Client: My target is a SET domain-containing protein-lysine N-methyltransferase from Moorena.

Its sequence is: MDDLVKNYIPEKALNVASWAELREFRKTGSKSLHTTVEFMPGQVICKFGAKKILDHPNYLTIQICDHQHIMLEPEFLQYLNHSCDPNVFFAPSDRVLKAITKIEIGEELTLFYPSTEWSMDRGFDCICQSKDCLGTIRGAAYLPLDILTKYKLAQHIQQRLAKRH

My starting minibinder, 75 residues long, is: GLSEEEREELKRELEEKIEEAEKMTNLKELEAFIEKVLNEKMGISKEILEELFKYYNIKELKRVFKQIIEDFLNQ

A model of the two together, with the target as the first chain:
């Protein structure tokens, strides 16, 4: 019986920044990024850059405009998981990660992937368990406008949606 | 093991505990509640539960509690 609970105790917890802890779980090998400090809505969490720039997505990249996908610097930002009820936002125009809700110490940092990703290399079935979970996540191209307008979206996503309409 | 009726009653009881946990607003109260439920209903040691509580805030702990119960019911 204890093993059911052990699946939720991280095998490894590593301070990757003064504000962030990366947790790794034994059974799934999954990783999650957690804050070690409190953030208020609108607060800049960190700046980010590009370790590498690609013209196509893969599962490690973030899209920053119509034709550029980057491998993130710092690299641990790639471990931001998706939520349909996110607490952070990548702002590619300002090259910053921002809090969009109050985030308490220990809380997982989660991103709405379609906020930057127009068409993802590989979609997935979301298990975030939020009240309004969208199910399958494939990027903004695959979601209705009335859903997308409920989220904060990067400029390149907003521009593509405007052209579609 | 448990009869079909006993499994359904246990499931109903645990689902009620999940709902009760969702209403709580104090972290230490939630931890004590989860510890009692998981220790008494599933035999989880208090030592492992104390270790679990080090990693989660109140929102995350509610989600984890629900997931642990679902894992138990599905085995």

How does it sit on the target?

Consultant: Every structure and binding verdict here is a prediction from a modelled interface, not a measurement. The binder's third and fourth helices gather around the target's N-terminal helix. Binder Ile48, Leu52 and Ile68 cover target Val5, while binder Tyr56 and Asp71 hydrogen-bond to target Tyr8. Binder Lys59 and Glu60 reach an acidic target loop carrying Glu107 and Glu108.

Client: I'm considering the binder swaps Glu60Ile + Asp71Asn. Glu60 rests against target Glu107 and hydrogen-bonds to the Glu108 backbone, and Asp71 bonds to target Tyr8. Is binding better or worse?

Consultant: Neither; predicted binding is about the same, so the starting design stays. Asn71 keeps its hydrogen bond, suggesting that no charge is needed there. Ile60 loses its bond but lies against target Gly106 and Glu107, and binder Asn57 gains a bond to the target Ile105 backbone, which may compensate.

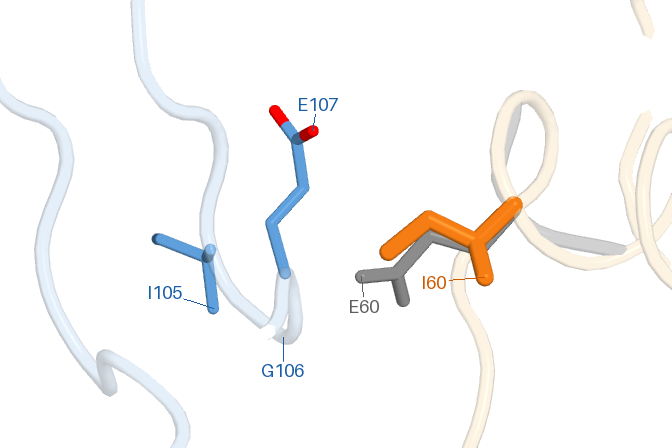
Glu60Ile near target Ile105, Gly106 and Glu107, with the old binder laid onto the new pose, the old side chain gray, the new one orange and target residues blue. Only one of the repeated predictions is pictured each time, with dashes for its possible hydrogen bonds; a bond that most other predictions lack is treated as absent in the text.

Client: Judge Lys59Leu + Gln67Met. Lys59 forms a salt bridge with target Glu107, while Gln67 touches target Tyr8 and hydrogen-bonds to Gln129. Does binding drop?

Consultant: Yes, predicted binding drops below the start. Leu59 makes no lasting contact, and Met67 touches only target Tyr8. Giving up polar interactions with nothing in return probably explains it.

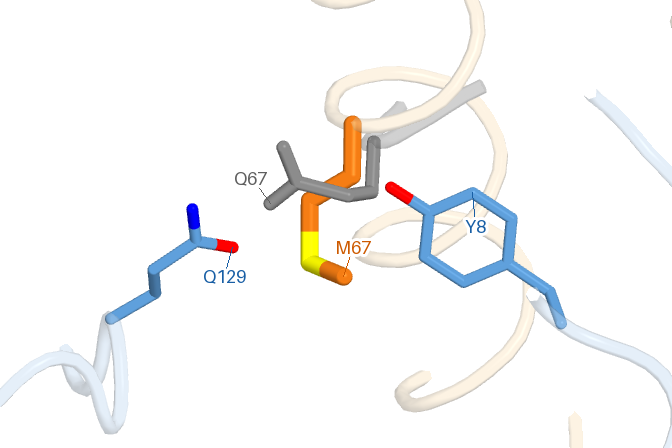
Gln67Met beside target Tyr8 and Gln129.

Client: Glu60Lys + Ile68Trp changes a contact with the target's acidic loop and one with its Val5 and Tyr8. Is it true that this would impair recognition?

Consultant: True, recognition is predicted to suffer. No reliable pose emerges, so there are no new contacts to read. Lysine might seem suited to an acidic loop, but either it or the bulky tryptophan could upset the fit.

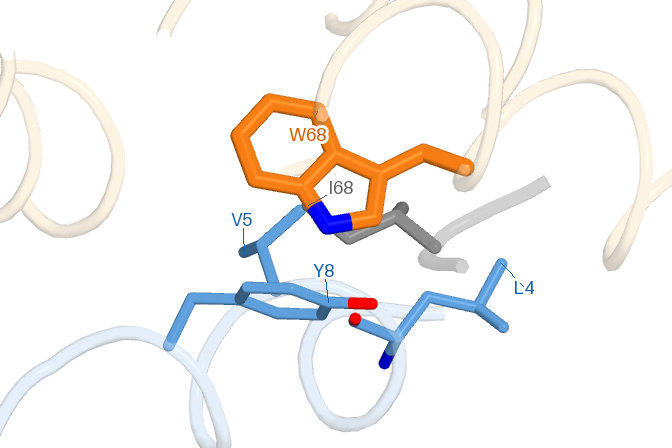
Ile68Trp with target Leu4, Val5 and Tyr8.

Client: What about Tyr56Ile + Glu60Asn? Tyr56 lies against target Tyr8 and bonds to its backbone, and Glu60 holds the acidic loop. Stronger or weaker than the start?

Consultant: Weaker, by prediction. Neither new side chain holds a steady contact, and binder Asp71 loses its bond to target Tyr8. Isoleucine lacks tyrosine's reach and hydroxyl, a plausible cost, though Asn60 may contribute.

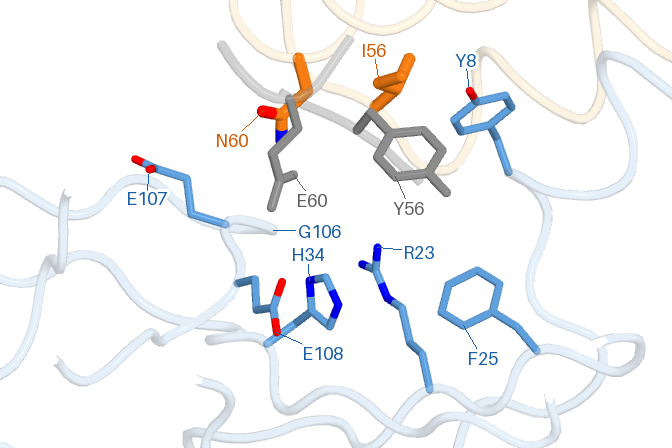
Tyr56Ile + Glu60Asn among target residues including Tyr8, Arg23, Glu107 and Glu108.

Client: Would Glu60Asp + Gln67Met bind better or worse? Glu60 meets target Glu107 and Glu108, and Gln67 meets target Tyr8 and Gln129.

Consultant: Far better in the prediction, making this the best design so far. Asp60 keeps the backbone bond to target Glu108 despite their like charges, and Met67 nestles against target Tyr8 and Gln129. Binder Arg63 gains a salt bridge to target Glu108 and contact with Cys128. The shorter acid may let this helix settle more snugly, but neither swap can be credited alone. Both carry forward.

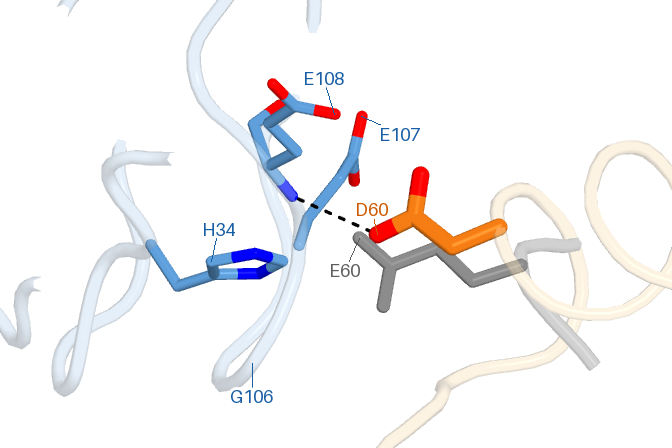
Glu60Asp beside target His34, Gly106, Glu107 and Glu108.

Client: On that design, judge Asn57Ile + Lys66Asn. Asn57 touches target Glu107, and Lys66 lies along target Gln129, bonding to its backbone. Does binding drop?

Consultant: No, modelled binding holds steady, and the swaps aren't kept. Ile57 covers target Gly106 and Glu107, while Asn66 only grazes Gln129. A small gain may offset a small loss.

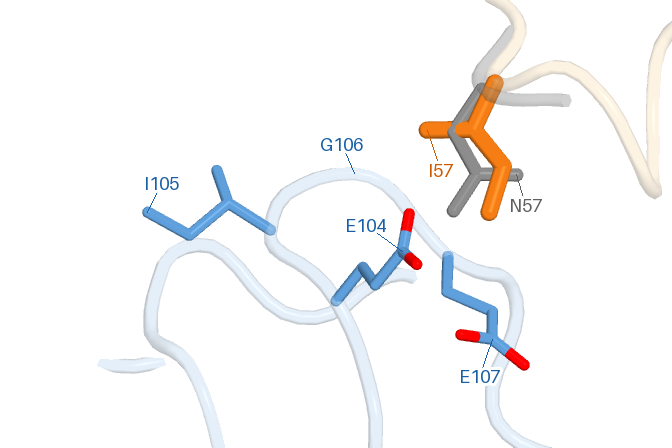
Asn57Ile along the target loop from Glu104 to Glu107.

Client: Binder Ile44 touches target Met1 and Val5. Arg63 pairs with target Glu108 and touches Cys128 and Gln129. Ile44Val + Arg63Lys would impair recognition: true?

Consultant: Not true; predicted recognition stays level, so nothing is adopted. Val44 keeps the same partners, while Lys63 retains only target Gln129. The salt bridge therefore seems dispensable here.

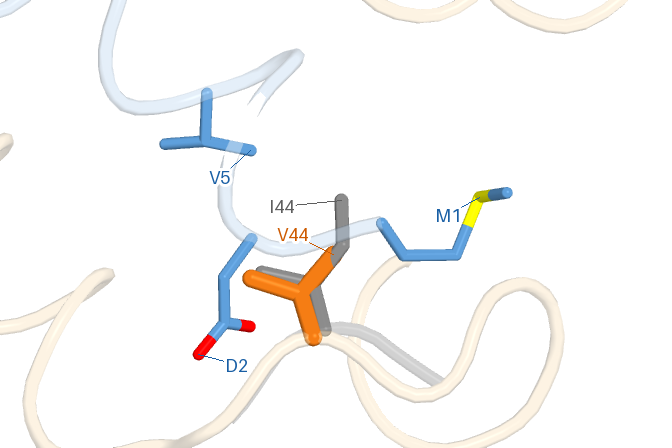
Ile44Val next to target Met1, Asp2 and Val5.

Client: Arg63Tyr + Val64Phe replaces that same arginine and a valine touching target Tyr8. Is it stronger or weaker than the best design so far?

Consultant: It's predicted to be much weaker. Tyr63 touches only target Gln129, Phe64 still meets Tyr8, and binder Asn57 and Lys59 let go of target Glu107. Since Lys63 loses the salt bridge harmlessly, crowding by the rings is the likelier cause.

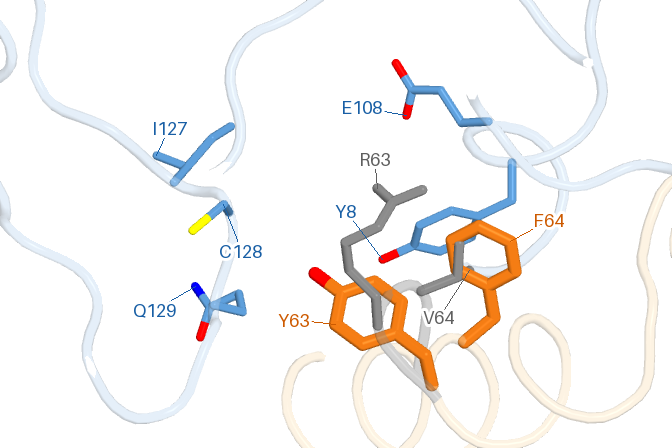
Arg63Tyr + Val64Phe with target Tyr8, Glu108 and Ile127 to Gln129.

Client: I'm weighing Ile48Gly + Leu52Ser. Ile48 contacts target Asp2, Val5, Lys6 and Ile9, and Leu52 contacts target Val5, Tyr8 and Ile9. Better or worse?

Consultant: Far worse; predicted binding falls sharply, with no dependable pose. The swaps probably strip the nonpolar cover from the target helix, and glycine may also loosen the binder's own helix.

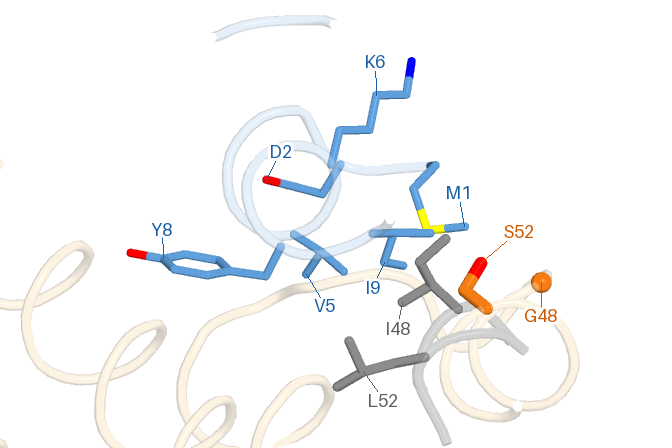
Ile48Gly + Leu52Ser with target Asp2, Val5, Lys6, Tyr8 and Ile9.

Client: Judge Met42Ser + Tyr55Ala. Met42 brushes target Met1 and Leu4. Tyr55 lies against target Ile9, Pro10 and Arg23, its backbone bonding to that arginine. Does binding drop?

Consultant: Yes, the computed drop is large. Ser42 touches target Met1. Ala55 keeps the backbone bond and target Pro10 but loses the packing against Ile9 and Arg23. The missing ring is my main suspect, though the swaps aren't separated.

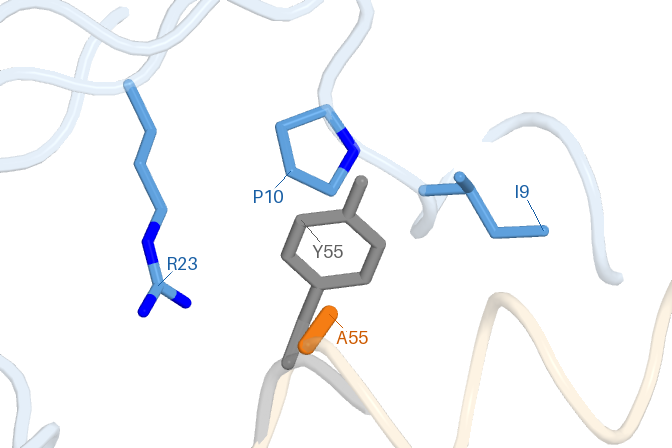
Tyr55Ala facing target Ile9, Pro10 and Arg23.

Client: Binder Asp60 touches target Glu107 and bonds to the Glu108 backbone, while Gln75 touches target Leu4. Would Asp60Thr + Gln75Tyr impair recognition?

Consultant: Yes, severely, according to the prediction. Thr60 keeps target Glu107 but loses the bond, and Tyr75 meets target Met1 and Leu4. A looser hold on the loop may matter, but Ile60 gives up that bond without a net cost in the starting design, so the contacts don't fully explain this.

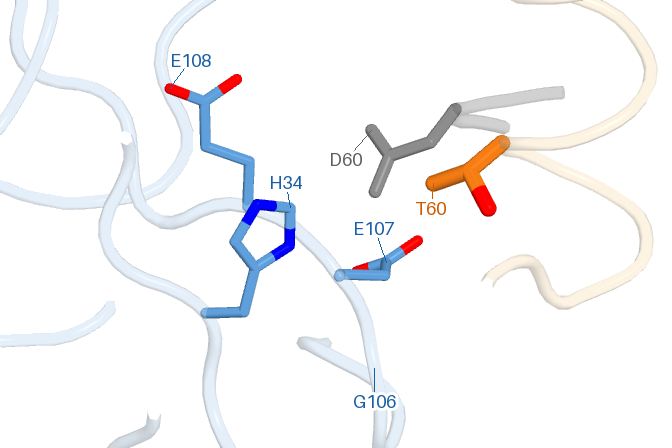
Asp60Thr near target His34, Gly106, Glu107 and Glu108.

Client: Is Tyr55Trp + Lys66Trp stronger or weaker? Tyr55 covers target Ile9, Pro10 and Arg23, and Lys66 bonds to target Gln129.

Consultant: Neither; it's predicted to be on par with the best design so far, which stands. Trp55 meets target Pro10, Ala13 and Arg23 and keeps the backbone bond, while Trp66 hardly reaches Gln129. Another aromatic ring apparently serves at position 55.

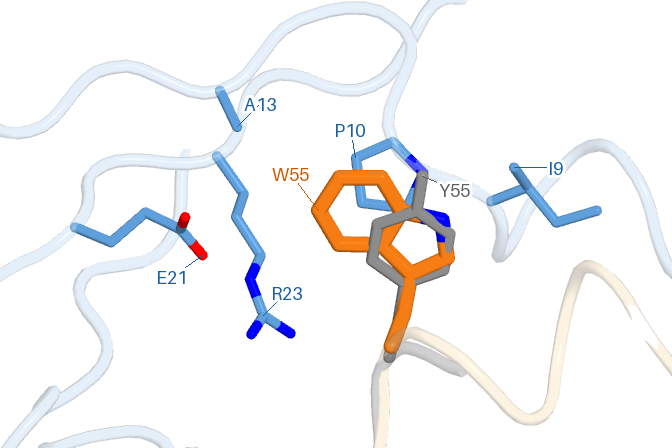
Tyr55Trp among target Ile9, Pro10, Ala13, Glu21 and Arg23.

Client: Met42Val + Lys66Ile changes the light touch on target Met1 and Leu4 and the bond to target Gln129. Would I be ordering a better or worse binder?

Consultant: Expected binding is about the same, so neither swap is kept. Val42 touches target Met1, and Ile66 leans on target Gln129 without a hydrogen bond. That bond again looks optional.

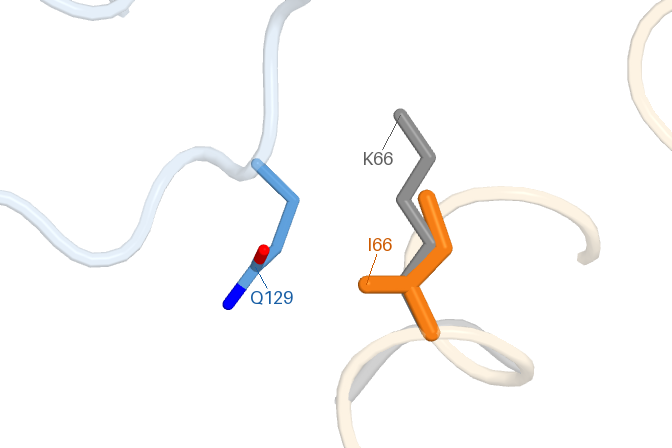
Lys66Ile beside target Gln129.

Client: Judge Ile68Trp + Phe72Tyr. Ile68 sits on target Val5 and Tyr8, and Phe72 on target Met1 and Leu4. Does binding drop?

Consultant: Yes, predicted binding drops steeply. Trp68 adds target Leu4, Tyr72 loses it, and binder Ser45 loses a hydrogen bond to target Asp2. Both designs with Trp68 fare worse, suggesting that it's too large, although each has a second swap.

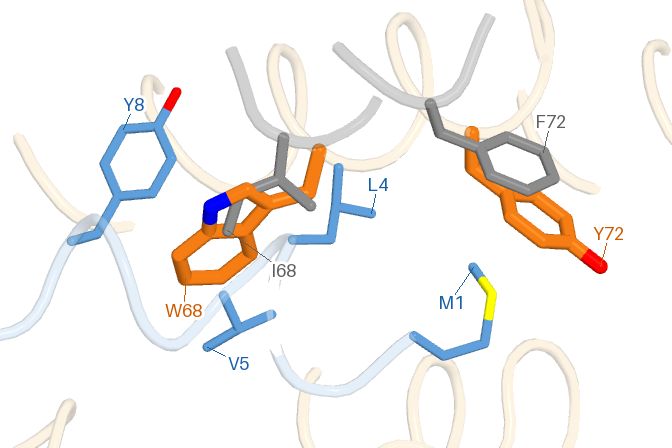
Ile68Trp + Phe72Tyr against target Met1, Leu4, Val5 and Tyr8.

Client: Ile48Asn + Leu52Phe replaces the binder pair spanning target Asp2, Val5, Lys6, Tyr8 and Ile9. It would impair recognition: true?

Consultant: Not true; modelled recognition stays steady, and the design isn't adopted. Phe52 keeps leucine's partners. Asn48 gives up target Val5 and Ile9 but hydrogen-bonds to Asp2. Position 48 seems to accept a polar side chain that finds a partner, at least while 52 stays hydrophobic.

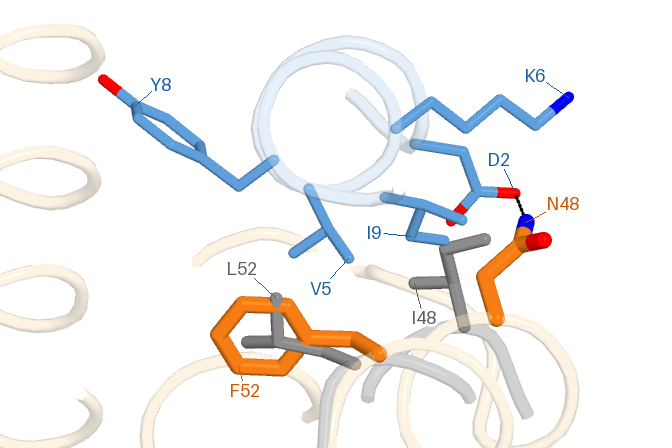
Ile48Asn + Leu52Phe along target Asp2, Val5, Lys6, Tyr8 and Ile9.

Client: And Ile48Thr + Asn57Pro? Ile48 touches target Asp2, Val5, Lys6 and Ile9, and Asn57 touches target Glu107. Stronger or weaker?

Consultant: Much stronger by prediction, so it becomes the best design so far. Thr48 hydrogen-bonds to target Asp2 while still touching Val5 and Lys6, as suits a side chain with both a hydroxyl and a methyl. Pro57 rests on target Gly106 and Glu107 and may stiffen the binder's loop. Either could drive the gain, which comes despite binder Lys59 losing its salt bridge.

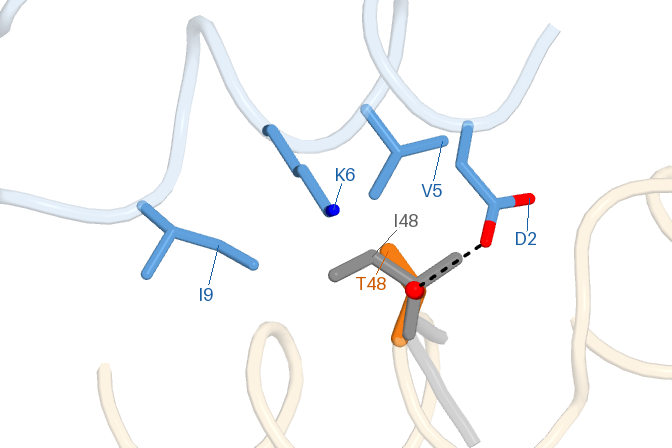
Ile48Thr beside target Asp2, Val5, Lys6 and Ile9.

Client: Keeping those, I'm considering Leu38Thr + Met42Gln. Leu38 grazes target Val5, and Met42 grazes target Met1. Better or worse?

Consultant: Predicted binding is far worse. Neither new residue keeps a steady contact, and binder Ile44 loses target Met1 and Asp2. Such faint original contacts hardly explain the fall. Perhaps the nonpolar residues support the binder's own fold beneath the interface.

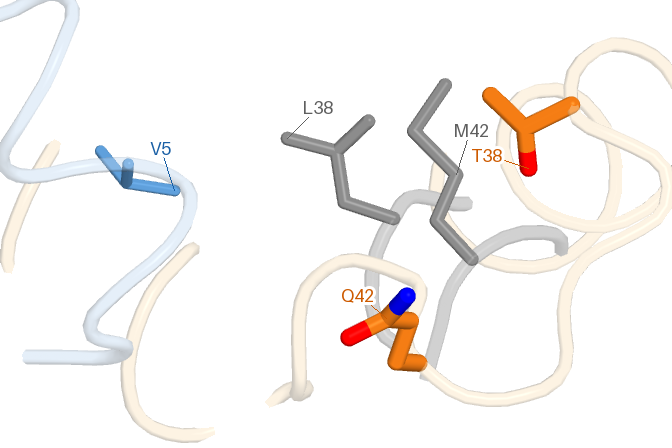
Leu38Thr + Met42Gln with target Val5.

Client: Judge Lys66Ile + Gln75Met. Lys66 bonds to the target Gln129 backbone, and Gln75 skims target Met1 and Leu4. Does binding drop?

Consultant: No, it's predicted to hold steady, and the swaps aren't kept. Ile66 touches target Gln129 without the bond, and Met75 settles against target Met1 and Leu4. These peripheral changes may be minor or may cancel.

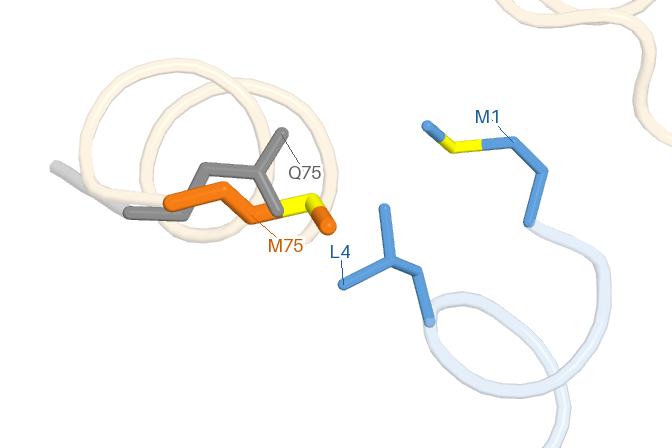
Gln75Met next to target Met1 and Leu4.

Client: Which design is best overall?

Consultant: The one carrying Ile48Thr + Asn57Pro + Glu60Asp + Gln67Met. It's predicted to bind far better than the start, with a confidently modelled interface.

Its sequence is: GLSEEEREELKRELEEKIEEAEKMTNLKELEAFIEKVLNEKMGISKETLEELFKYYPIKDLKRVFKMIIEDFLNQ

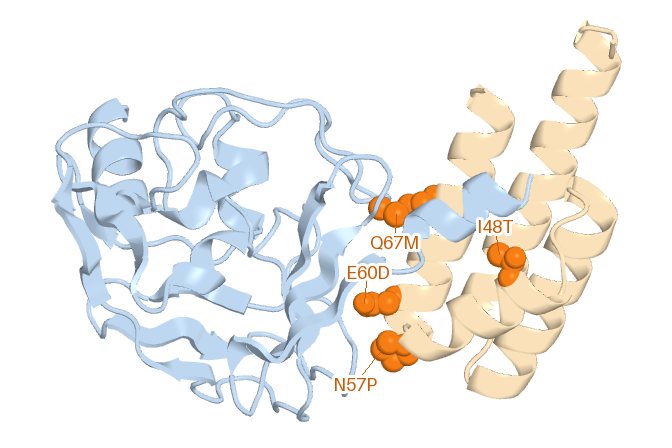
The whole final complex, with the target pale blue, the binder pale orange and side chains that differ from the start as orange spheres.

Client: So what does this target want from a binder?

Consultant: The predictions favor a snug nonpolar surface around target Val5 and Tyr8, supplied by binder Leu52, Val64, Met67 and Ile68, with Ile44 and Phe72 covering target Met1. They favor an aromatic ring at binder position 55, against target Pro10 and Arg23. Hydrogen bonds border this patch, from binder Ser45 and Thr48 to target Asp2, and from binder Tyr56 and Asp71 to target Tyr8. At the target's acidic loop, the favored arrangement is binder Pro57 for packing and a short Asp60 bonding to the backbone. Individual salt bridges seem less important, and binder position 66 is tolerant.

Because the swaps come in pairs, each warning is an inference. The predictions argue against large rings at binder positions 63, 64 and 68, against tiny side chains at 48 and 52 together, and against removing the rings at 55 or 56. They also disfavor making both 38 and 42 polar, even though those residues scarcely reach the target.